# Side-chain swaps in an antibody Fv against an anti-sigma factor antagonist

The binder covers a surface of helices and adjoining loops on an anti-sigma factor antagonist from Actinomycetota, where nonpolar side chains lie among serines, arginines and acidic residues. All structures and binding effects described here are computed, and none is measured.

Target sequence: MEGPQRRHGDSGDSVGELAEGRAAEIVIDTGIEPTGAPLITVSGELDSSNVASLEAAIASITAERPERLVFDLSGLRFMDSAGISALIGATGKVRDVRLREPSQAVRRVIELTGLTGVLPIGP

Starting Fv: VH: QVQLVQSGAEMKKPGSSVKVSCKASGGSIDIVLDDWVRQAPGQGLEWMGGINLIYGATKYAEKFQGRLTITADRATNTAYMELSSLRFEDTAIYYCARLDLLLRDFGIDEYWGQGTLVTVSS VL: DIVMTQSPLSLPVTPGEPASISCRSNQSFVDDDGIELFNWYLQRPGQSPQVLIYFVSNRAPGVPDRFSGSGSGTDFTLKISRVEAEDVGVYYCMQRLNGLSTFGPGTKVDIK

This is the structural model for those sequences.
């Protein structure tokens, strides 16, 4: 049984163009961090309705076979098991995966589920 | 409303094995962990082990390593524990518990099955 | 080996009065981020356990505010500000570290 309900109905297109007032539920941005490693920045709320856009970004970056991939989660306000599964999927493709600045809520889930060894947090 | 329903009571002989199922039903669940806890008659709760339902990784208390196997079938929302080489002291009620994610404010909720009595006797 | 103790193991109570349960571990459970994976559970007679408090001090959904948790490091406390008849049962502390959980021995709360 679930406690308080998850909000539902936020199924916006995560690759959509943003105008003033932000319509999208999730924003995925790719870049390179100062060390030269690929960086995926995830902002908003991530769930099964929009996780495909994160999976697409991961697939695009991992096609280049990088040694390291960093996720900036500082703007991520919510993530369910679909989001966690997508991040775990990256660890099967990239040897060194790191999560930066996850919220306390996200950190708690990773620790509770025993995933700290699989999804390392830190620089 | 979501419920965890476990398989029925079992009578087992020493040296045999038991497999207990735990199925989630009702509503939509974002369950990430299935834990197994037992309670011998008149005793407290004893954590046995668990399985991460996202990645399939298992963890077992040292006492049960080698005798306990936990598996899950996400397609049917069912987890299983199998305890082998049963002894008289394995007589207990076996509970499954599942963690539901309430991530917005660092919340969690847990659902517990009704318990399955396993009696080991000759 | 992680060892958890609870005090008292048996707690007769009078309805309307406060109650307090201690839990101690031989090992601190604070991770690098200051998160303590420490919960309290209630098992009412004939029922499955239910979580009352998670992460030291956060009440689970539906748990009345007369229940509160506190503590850090190796020492944790559950308080009931005004005991009610429905609070009878066995209270367990539990900790989780590296995916491994350990329960305390339980405190039986009963009406005097």
């Amino acid at each position: 049984m679930e406690g308080p309900q998850r909000r539902h109905g936020d199924s916006g297109d995560s690759v959509g163009e943003l105008a003033e007032g932000r319509a999208a539920e999730i924003v995925i941005d790719t870049g390179i961090e100062p060390t030269g490693a690929p960086l995926i920045t995830v902002s908003g709320e991530l769930d099964s309705s929009n996780v495909a856009s994160l999976e697409a970004a991961i697939a695009s970056i991992t096609a280049e076979r990088p040694e390291r991939l960093v996720f900036d989660l500082s703007g991520l306000r919510f993530m369910d098991s679909a989001g966690i599964s997508a991040l775990i999927g990256a660890t099967g493709k990239v040897r060194d995966v790191r999560l930066r600045e996850p919220s306390q809520a996200v950190r708690r889930v990773i620790e509770l589920t025993g995933l700290t060894g699989v999804l390392p947090i830190g620089p | 409303q979501v419920q965890l329903v476990q398989s029925g009571a079992e009578m087992k002989k020493p040296g045999s094995s038991v497999k207990v199922s735990c199925k989630a039903s009702g509503g939509s669940i974002d369950i990430v962990l299935d834990d197994w806890v037992r309670q011998a008659p008149g005793q407290g709760l004893e954590w046995m082990g668990g399985i991460n339902l996202i990645y399939g990784a298992t963890k077992y208390a040292e006492k049960f390593q080698g005798r306990l196997t936990i598996t899950a079938d996400r397609a049917t929302n069912t987890a299983y524990m199998e305890l082998s080489s049963l002894r008289f002291e394995d007589t207990a009620i076996y509970y499954c518990a599942r963690l539901d994610l309430l991530l917005r404010d660092f919340g969690i909720d847990e659902y517990w099955g009704q318990g399955t009595l396993v009696t080991v006797s000759s | 080996d992680i060892v958890m103790t609870q005090s008292p193991l048996s707690l007769p109570v009078t309805p309307g009065e406060p109650a307090s349960i201690s839990c101690r571990s031989n090992q601190s459970f604070v991770d690098d981020d200051g998160i303590e994976l420490f919960n309290w559970y209630l098992q009412r007679p004939g029922q499955s356990p239910q979580v009352l408090i998670y992460f030291v001090s956060n009440r689970a959904p539906g748990v009345p505010d007369r229940f509160s948790g506190s503590g850090s490091g190796t020492d944790f406390t559950l308080k009931i500000s005004r005991v009610e008849a429905e609070d009878v049962g066995v209270y367990y502390c539990m900790q989780r570290l590296n995916g491994l959980s350990t329960f305390g021995p339980g405190t039986k709360v009963d009406i005097k």

Binder residues carry H: for the heavy chain or L: for the light chain, and target residues have no prefix. Numbering is sequential along each chain.

In the starting model, H:I54 rests against S81, I84 and S85, while H:L99, L:L37 and L:F55 gather around L112. H:R104 forms a salt bridge with E45, and L:D33 another with R107. This Fv is the first running best.

## 1. H:D100->H

The predicted change in binding for H:D100->H is negligible. The pose shifts, but neither side chain at this CDR-H3 position keeps a target contact, which may explain why the charge is dispensable. The swap is not kept.

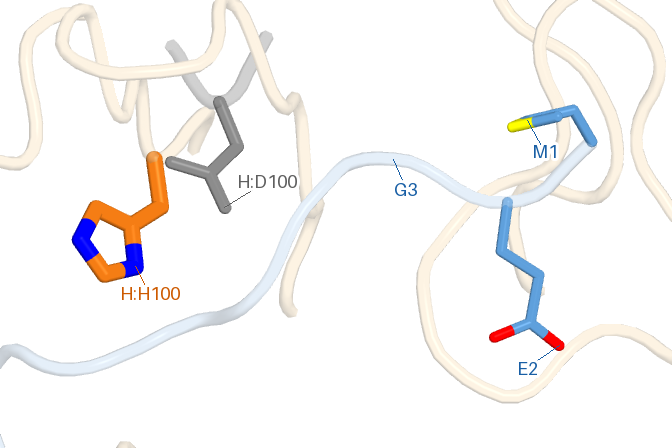
H:D100->H is shown with the old side chain in gray, the new one in orange, and target M1, E2 and G3 in blue. The close-ups each come from a single predicted structure, whose polar contacts are dashed; the description keeps to bonds found in a majority of the models.

## 2. H:F106->L + H:Y111->R

When H:F106->L + H:Y111->R is modeled, the complex is about as stable as before, and neither CDR-H3 swap is kept. Leucine gives up the ring's packing against A105 and R108, while H:111 stays out of contact. In the shifted pose L:I35 meets E111, perhaps offsetting the loss.

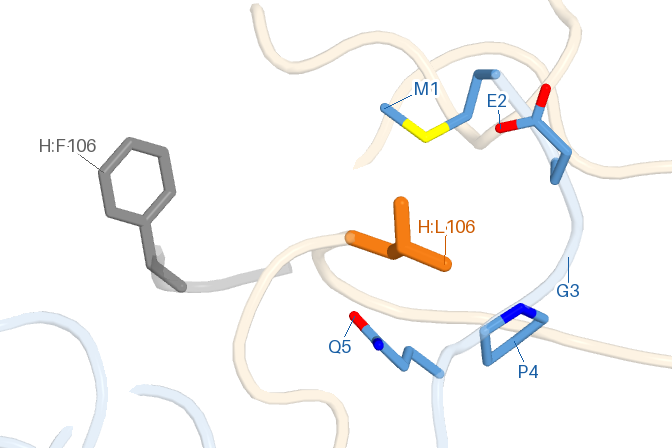
H:F106->L is shown with target M1 through Q5, the old binder overlaid on the new pose.

## 3. H:L33->K + L:N58->G

H:L33->K + L:N58->G is expected to leave binding on par with the running best, which stands. In CDR-H1, lysine trades a glancing contact with L112 for packing against T113. In CDR-L2, glycine loses a faint contact with R108. The binder also moves, parting L:L37 from L112.

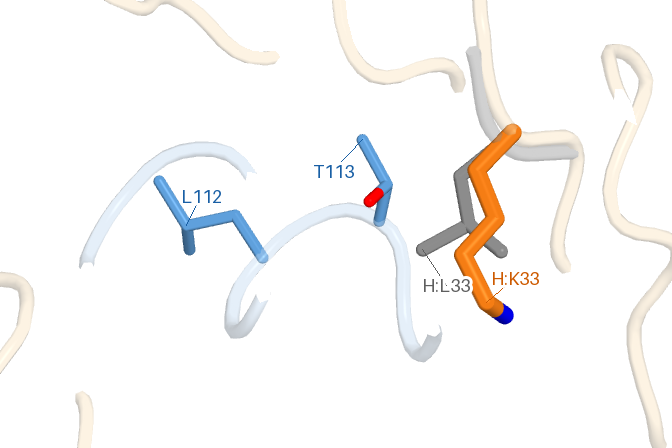
H:L33->K is shown with target L112 and T113.

## 4. H:A57->L + L:L97->T

In the model, H:A57->L + L:L97->T renders the binder stickier toward the target, and both swaps carry forward. The CDR-H2 leucine brushes G114 and V118, which alanine does not reach, and a shift in pose brings H:N52 against L115. L:97, in CDR-L3, has no lasting contact in either form. A closer fit to this target loop may help, but neither swap is tested alone.

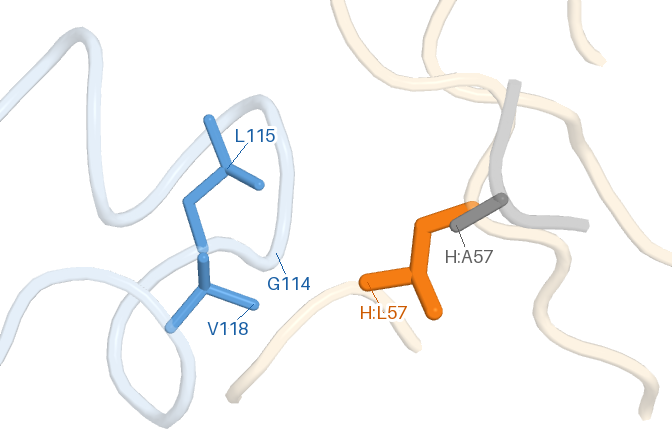
H:A57->L is shown with target G114, L115 and V118.

## 5. H:L103->Y + L:L37->I

With H:L103->Y + L:L37->I, the binder is predicted to bind far more avidly, and this design becomes the running best. The CDR-H3 tyrosine keeps leucine's contacts with F78 and D80. The CDR-L1 isoleucine keeps E111 and L112 and adds R108.

Elsewhere, H:K59 and L:N98 settle against G114, L:N98 hydrogen-bonds to the T116 backbone, and H:N52 leaves L115. An aromatic ring may suit F78, and a β-branched side chain may fit the helix surface better, but their contributions cannot be separated.

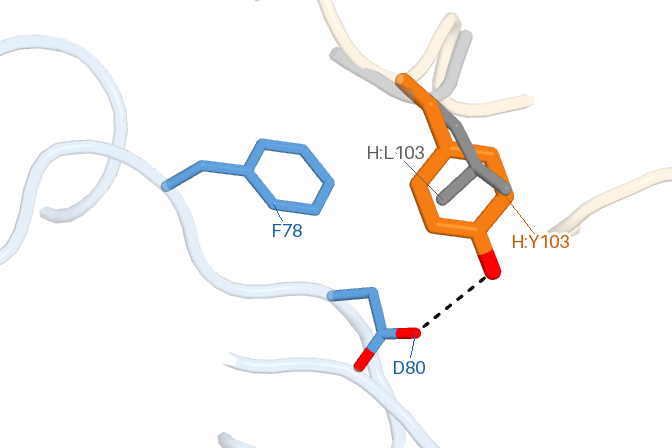
H:L103->Y is shown with target F78 and D80.

## 6. H:I29->F

Of the running best and the H:I29->F variant, the better predicted binder is the variant, which takes over. Isoleucine at this CDR-H1 position has no lasting contact, whereas phenylalanine reaches R6 near the target's N-terminus. The ring plausibly offers arginine a broad, flat face to lie against.

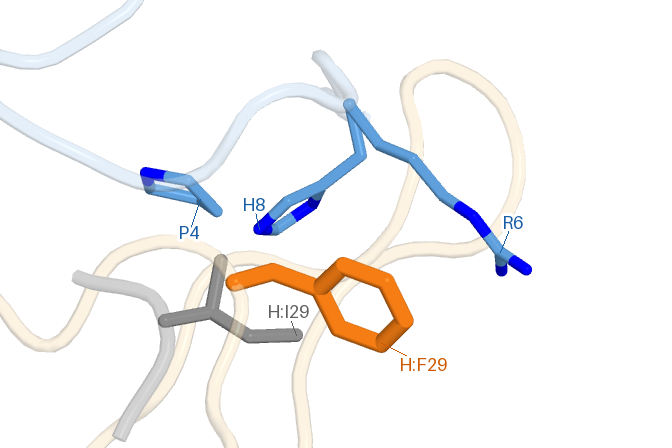
H:I29->F is shown with target P4, R6 and H8.

## 7. H:D105->S + H:G107->V

For H:D105->S + H:G107->V, computed binding is essentially unchanged, and the pair is set aside. Neither original CDR-H3 residue holds a contact, nor does the new valine. Serine hydrogen-bonds to the M79 backbone in a shifted pose, possibly gaining little over a bond to water.

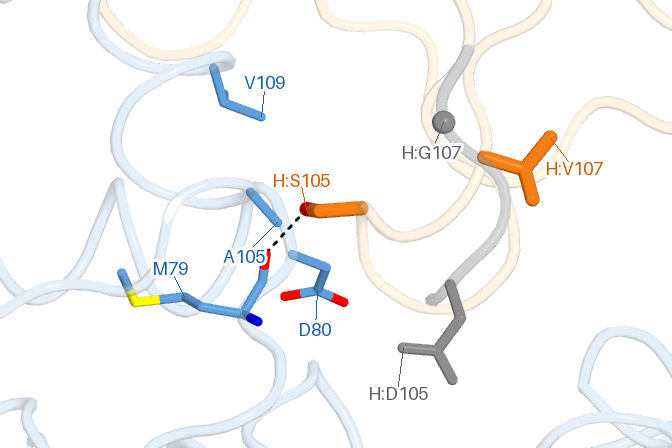
H:D105->S + H:G107->V is shown with target M79, D80, A105 and V109, the old binder overlaid on the new pose.

## 8. H:L101->M + L:G34->E

When H:L101->M + L:G34->E is modeled, the complex is destabilized, so the running best stands. In CDR-H3, methionine retains leucine's contact with V109 and adds D80, S81 and I84. In CDR-L1, glutamate loses glycine's slight contact with Q104, and L:I35 also leaves Q104 as the pose shifts. These contacts do not reveal which swap is costly.

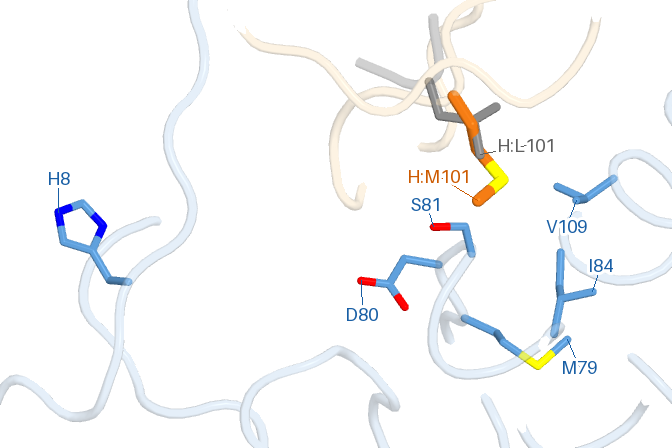
H:L101->M is shown with target D80, S81, I84 and V109.

## 9. H:L102->F + H:Y103->H

In predicted binding, H:L102->F + H:Y103->H puts the binder level with the running best, and the pair is not adopted. Unlike leucine, phenylalanine lies against M79, D80, S81, I84 and V109. Its CDR-H3 neighbor histidine only grazes F78, losing the hydrogen bond and packing that tyrosine has with E20 in the running best.

As the binder moves, H:L101 replaces H:L99 on L112 and H:V32 leaves T113. Gains and losses may cancel.

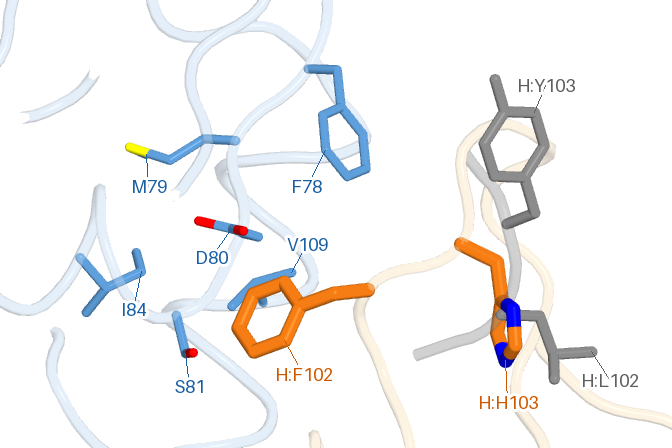
H:L102->F + H:Y103->H is shown with target F78 through S81, I84 and V109, the old binder overlaid on the new pose.

## 10. H:L33->V

H:L33->V gives the modeled binder a firmer hold on the target and is carried forward. Leucine only skims L112, whereas valine packs against T113, and H:Y103 gains a hydrogen bond to D47. Lysine also reaches T113 in design 3, in a pair that brings no benefit, so valine's compact, uncharged shape may matter more than the contact alone.

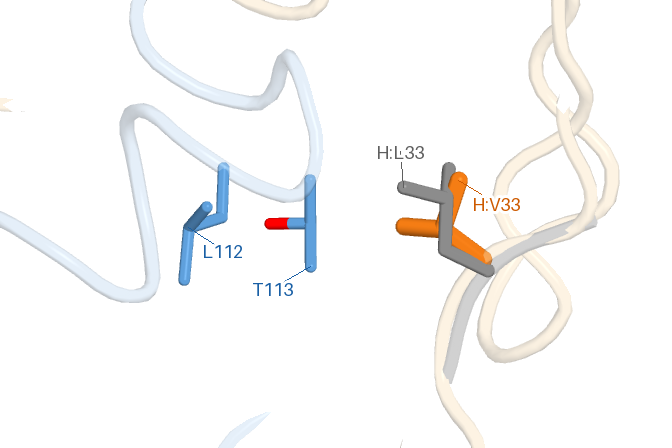
H:L33->V is shown with target L112 and T113.

## 11. H:I54->T

With H:I54->T, the binder is expected to bind far less avidly, so isoleucine stays. Threonine loses this CDR-H2 position's packing against S81, I84 and S85, probably because it is too short and polar to cover the helix face.

The pose shifts, separating H:D30 from the S81 backbone, H:V32 from T113 and H:K59 from G114. New contacts of H:I31 with S81 and T113, and of H:Y55 with L115, apparently fail to compensate.

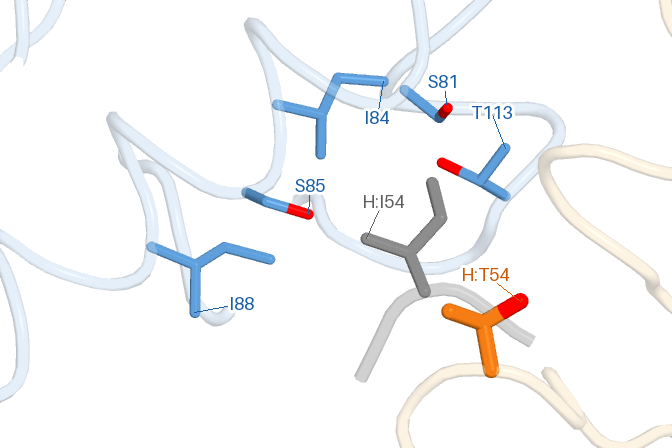
H:I54->T is shown with target S81, I84, S85, I88 and T113.

## 12. L:I35->D + L:N58->E

Between the running best and the L:I35->D + L:N58->E variant, the prediction favors neither, and the running best remains. Both positions go from no stable contact to a salt bridge, aspartate with R107 and glutamate with R108. H:I108 gains L112 as L:F55 loses it. Surface ion pairs may barely repay the cost of shedding water.

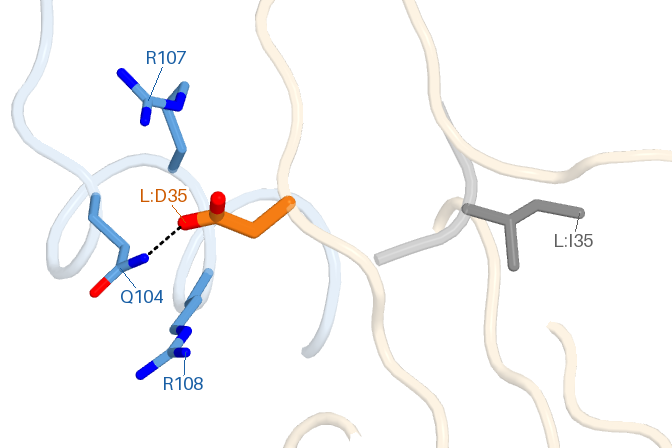
L:I35->D is shown with target Q104, R107 and R108, the old binder overlaid on the new pose.

## 13. H:G27->Y

The computed effect of H:G27->Y on binding is close to nil, and glycine stays. Tyrosine gives this previously unengaged CDR-H1 position packing and a backbone hydrogen bond with R6, while H:F106 meets R77. The contacts do not explain the lack of benefit.

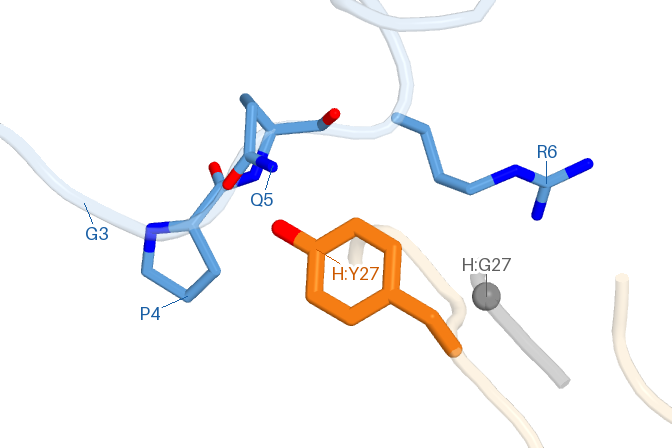
H:G27->Y is shown with target G3, P4, Q5 and R6.

## 14. H:Y103->I + L:I37->Y

Modeling H:Y103->I + L:I37->Y yields a strongly destabilized complex, and both swaps are dropped. H:I103 still touches F78 but lacks a hydroxyl for D47. L:Y37 keeps L112 but loses E111. In the altered pose, L:F55 leaves L112 and L:N98 loses its hydrogen bond to the L115 backbone. Either swap could be responsible.

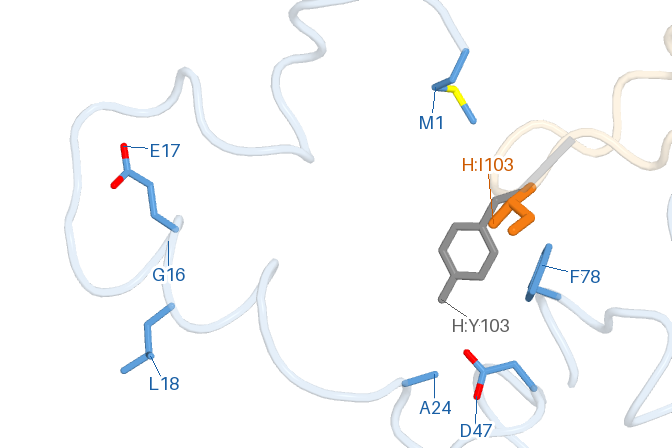
H:Y103->I is shown with target residues including A24, D47 and F78.

## 15. L:I35->D + L:I37->Y

L:I35->D + L:I37->Y is predicted to make the binder inferior to the running best, which stands. Aspartate adds packing and a salt bridge with R108, and the shifted pose brings H:Y55 to L115. As in design 14, however, L:Y37 loses E111 and L:F55 loses L112. The repetition suggests that tyrosine is too bulky here, although it is never tested alone.

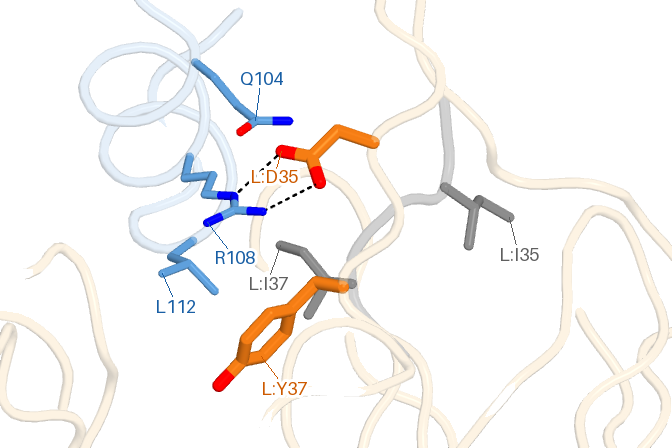
L:I35->D + L:I37->Y is shown with target Q104, R108 and L112, the old binder overlaid on the new pose.

## 16. L:I37->L + L:F55->E

In the model, L:I37->L + L:F55->E makes the binder less sticky, and neither swap is kept. Leucine preserves the contacts with E111 and L112. In CDR-L2, glutamate stays against R108 and adds a salt bridge to it, but loses phenylalanine's contact with L112. Reduced nonpolar cover of L112, the changed branching at L:37, or both may account for the decline.

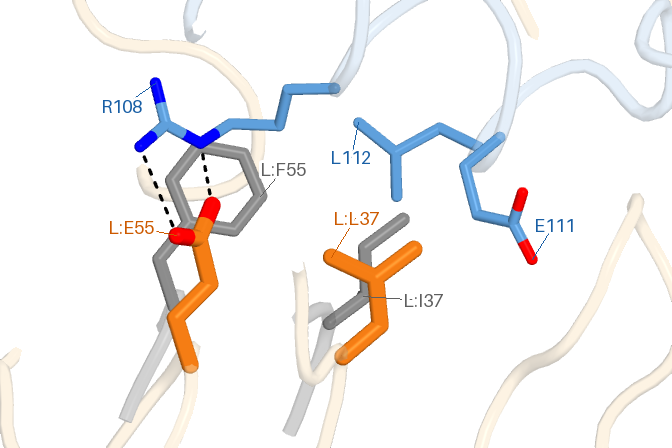
L:I37->L + L:F55->E is shown with target R108, E111 and L112.

## 17. H:L57->R + L:I37->P

With H:L57->R + L:I37->P, predicted binding is far weaker, and the pair is discarded. Arginine loses leucine's light contacts with G114 and L115, while proline retains E111 but not L112. H:I108 picks up L112, but H:K59 leaves G114 and L:N98 loses its bond to the L115 backbone. Proline may distort CDR-L1, and arginine may suit the uncharged target loop poorly.

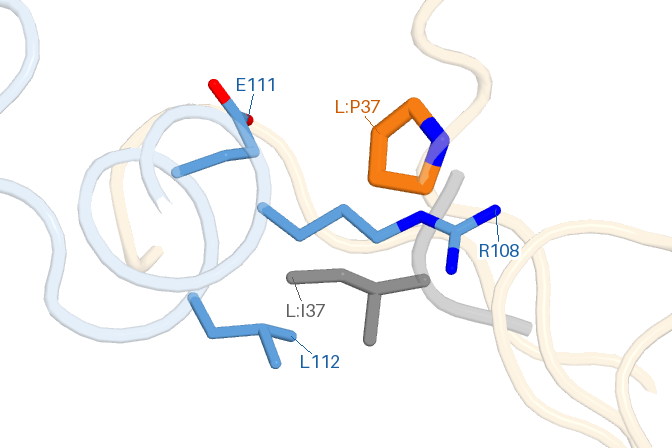
L:I37->P is shown with target R108, E111 and L112.

## The overall best and what the target favors

Design 10 is the overall best, carrying H:I29->F + H:L33->V + H:A57->L + H:L103->Y + L:L37->I + L:L97->T. It is predicted to bind far better than the starting Fv, and its interface is modeled with confidence.

Final Fv: VH: QVQLVQSGAEMKKPGSSVKVSCKASGGSFDIVVDDWVRQAPGQGLEWMGGINLIYGLTKYAEKFQGRLTITADRATNTAYMELSSLRFEDTAIYYCARLDLLYRDFGIDEYWGQGTLVTVSS VL: DIVMTQSPLSLPVTPGEPASISCRSNQSFVDDDGIEIFNWYLQRPGQSPQVLIYFVSNRAPGVPDRFSGSGSGTDFTLKISRVEAEDVGVYYCMQRTNGLSTFGPGTKVDIK

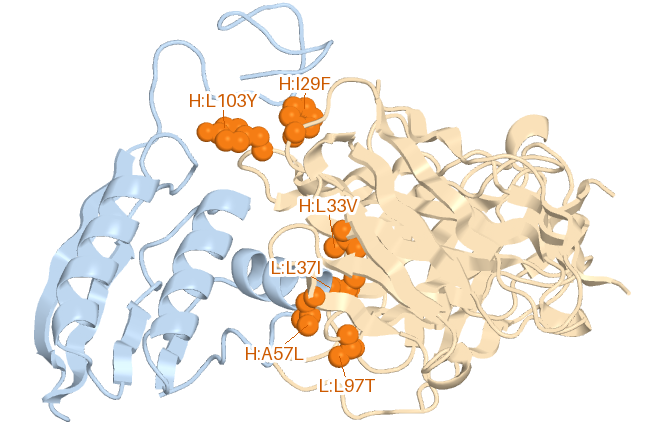
The final complex is shown with the target in pale blue, the binder in pale orange, and side chains that differ from the start as orange spheres.

The predictions favor closely fitted nonpolar side chains on two target helices. One takes H:I54 against S81, I84 and S85. The other takes compact, β-branched H:V33 at T113 and L:I37 at E111 and L112, with aromatic L:F55 alongside. Beyond these, a ring at H:29 helps against R6. Tyrosine at H:103 spans F78 and D47, and L:N98 hydrogen-bonds to the L115 and T116 backbone, though neither contribution is isolated.

The predictions disfavor a small polar residue at H:54 and, on the evidence of paired swaps only, replacing L:I37, particularly with tyrosine or proline. Designs that add salt bridges to R107 or R108 show no predicted gain, so preserving the nonpolar fit appears to matter more than matching these charges.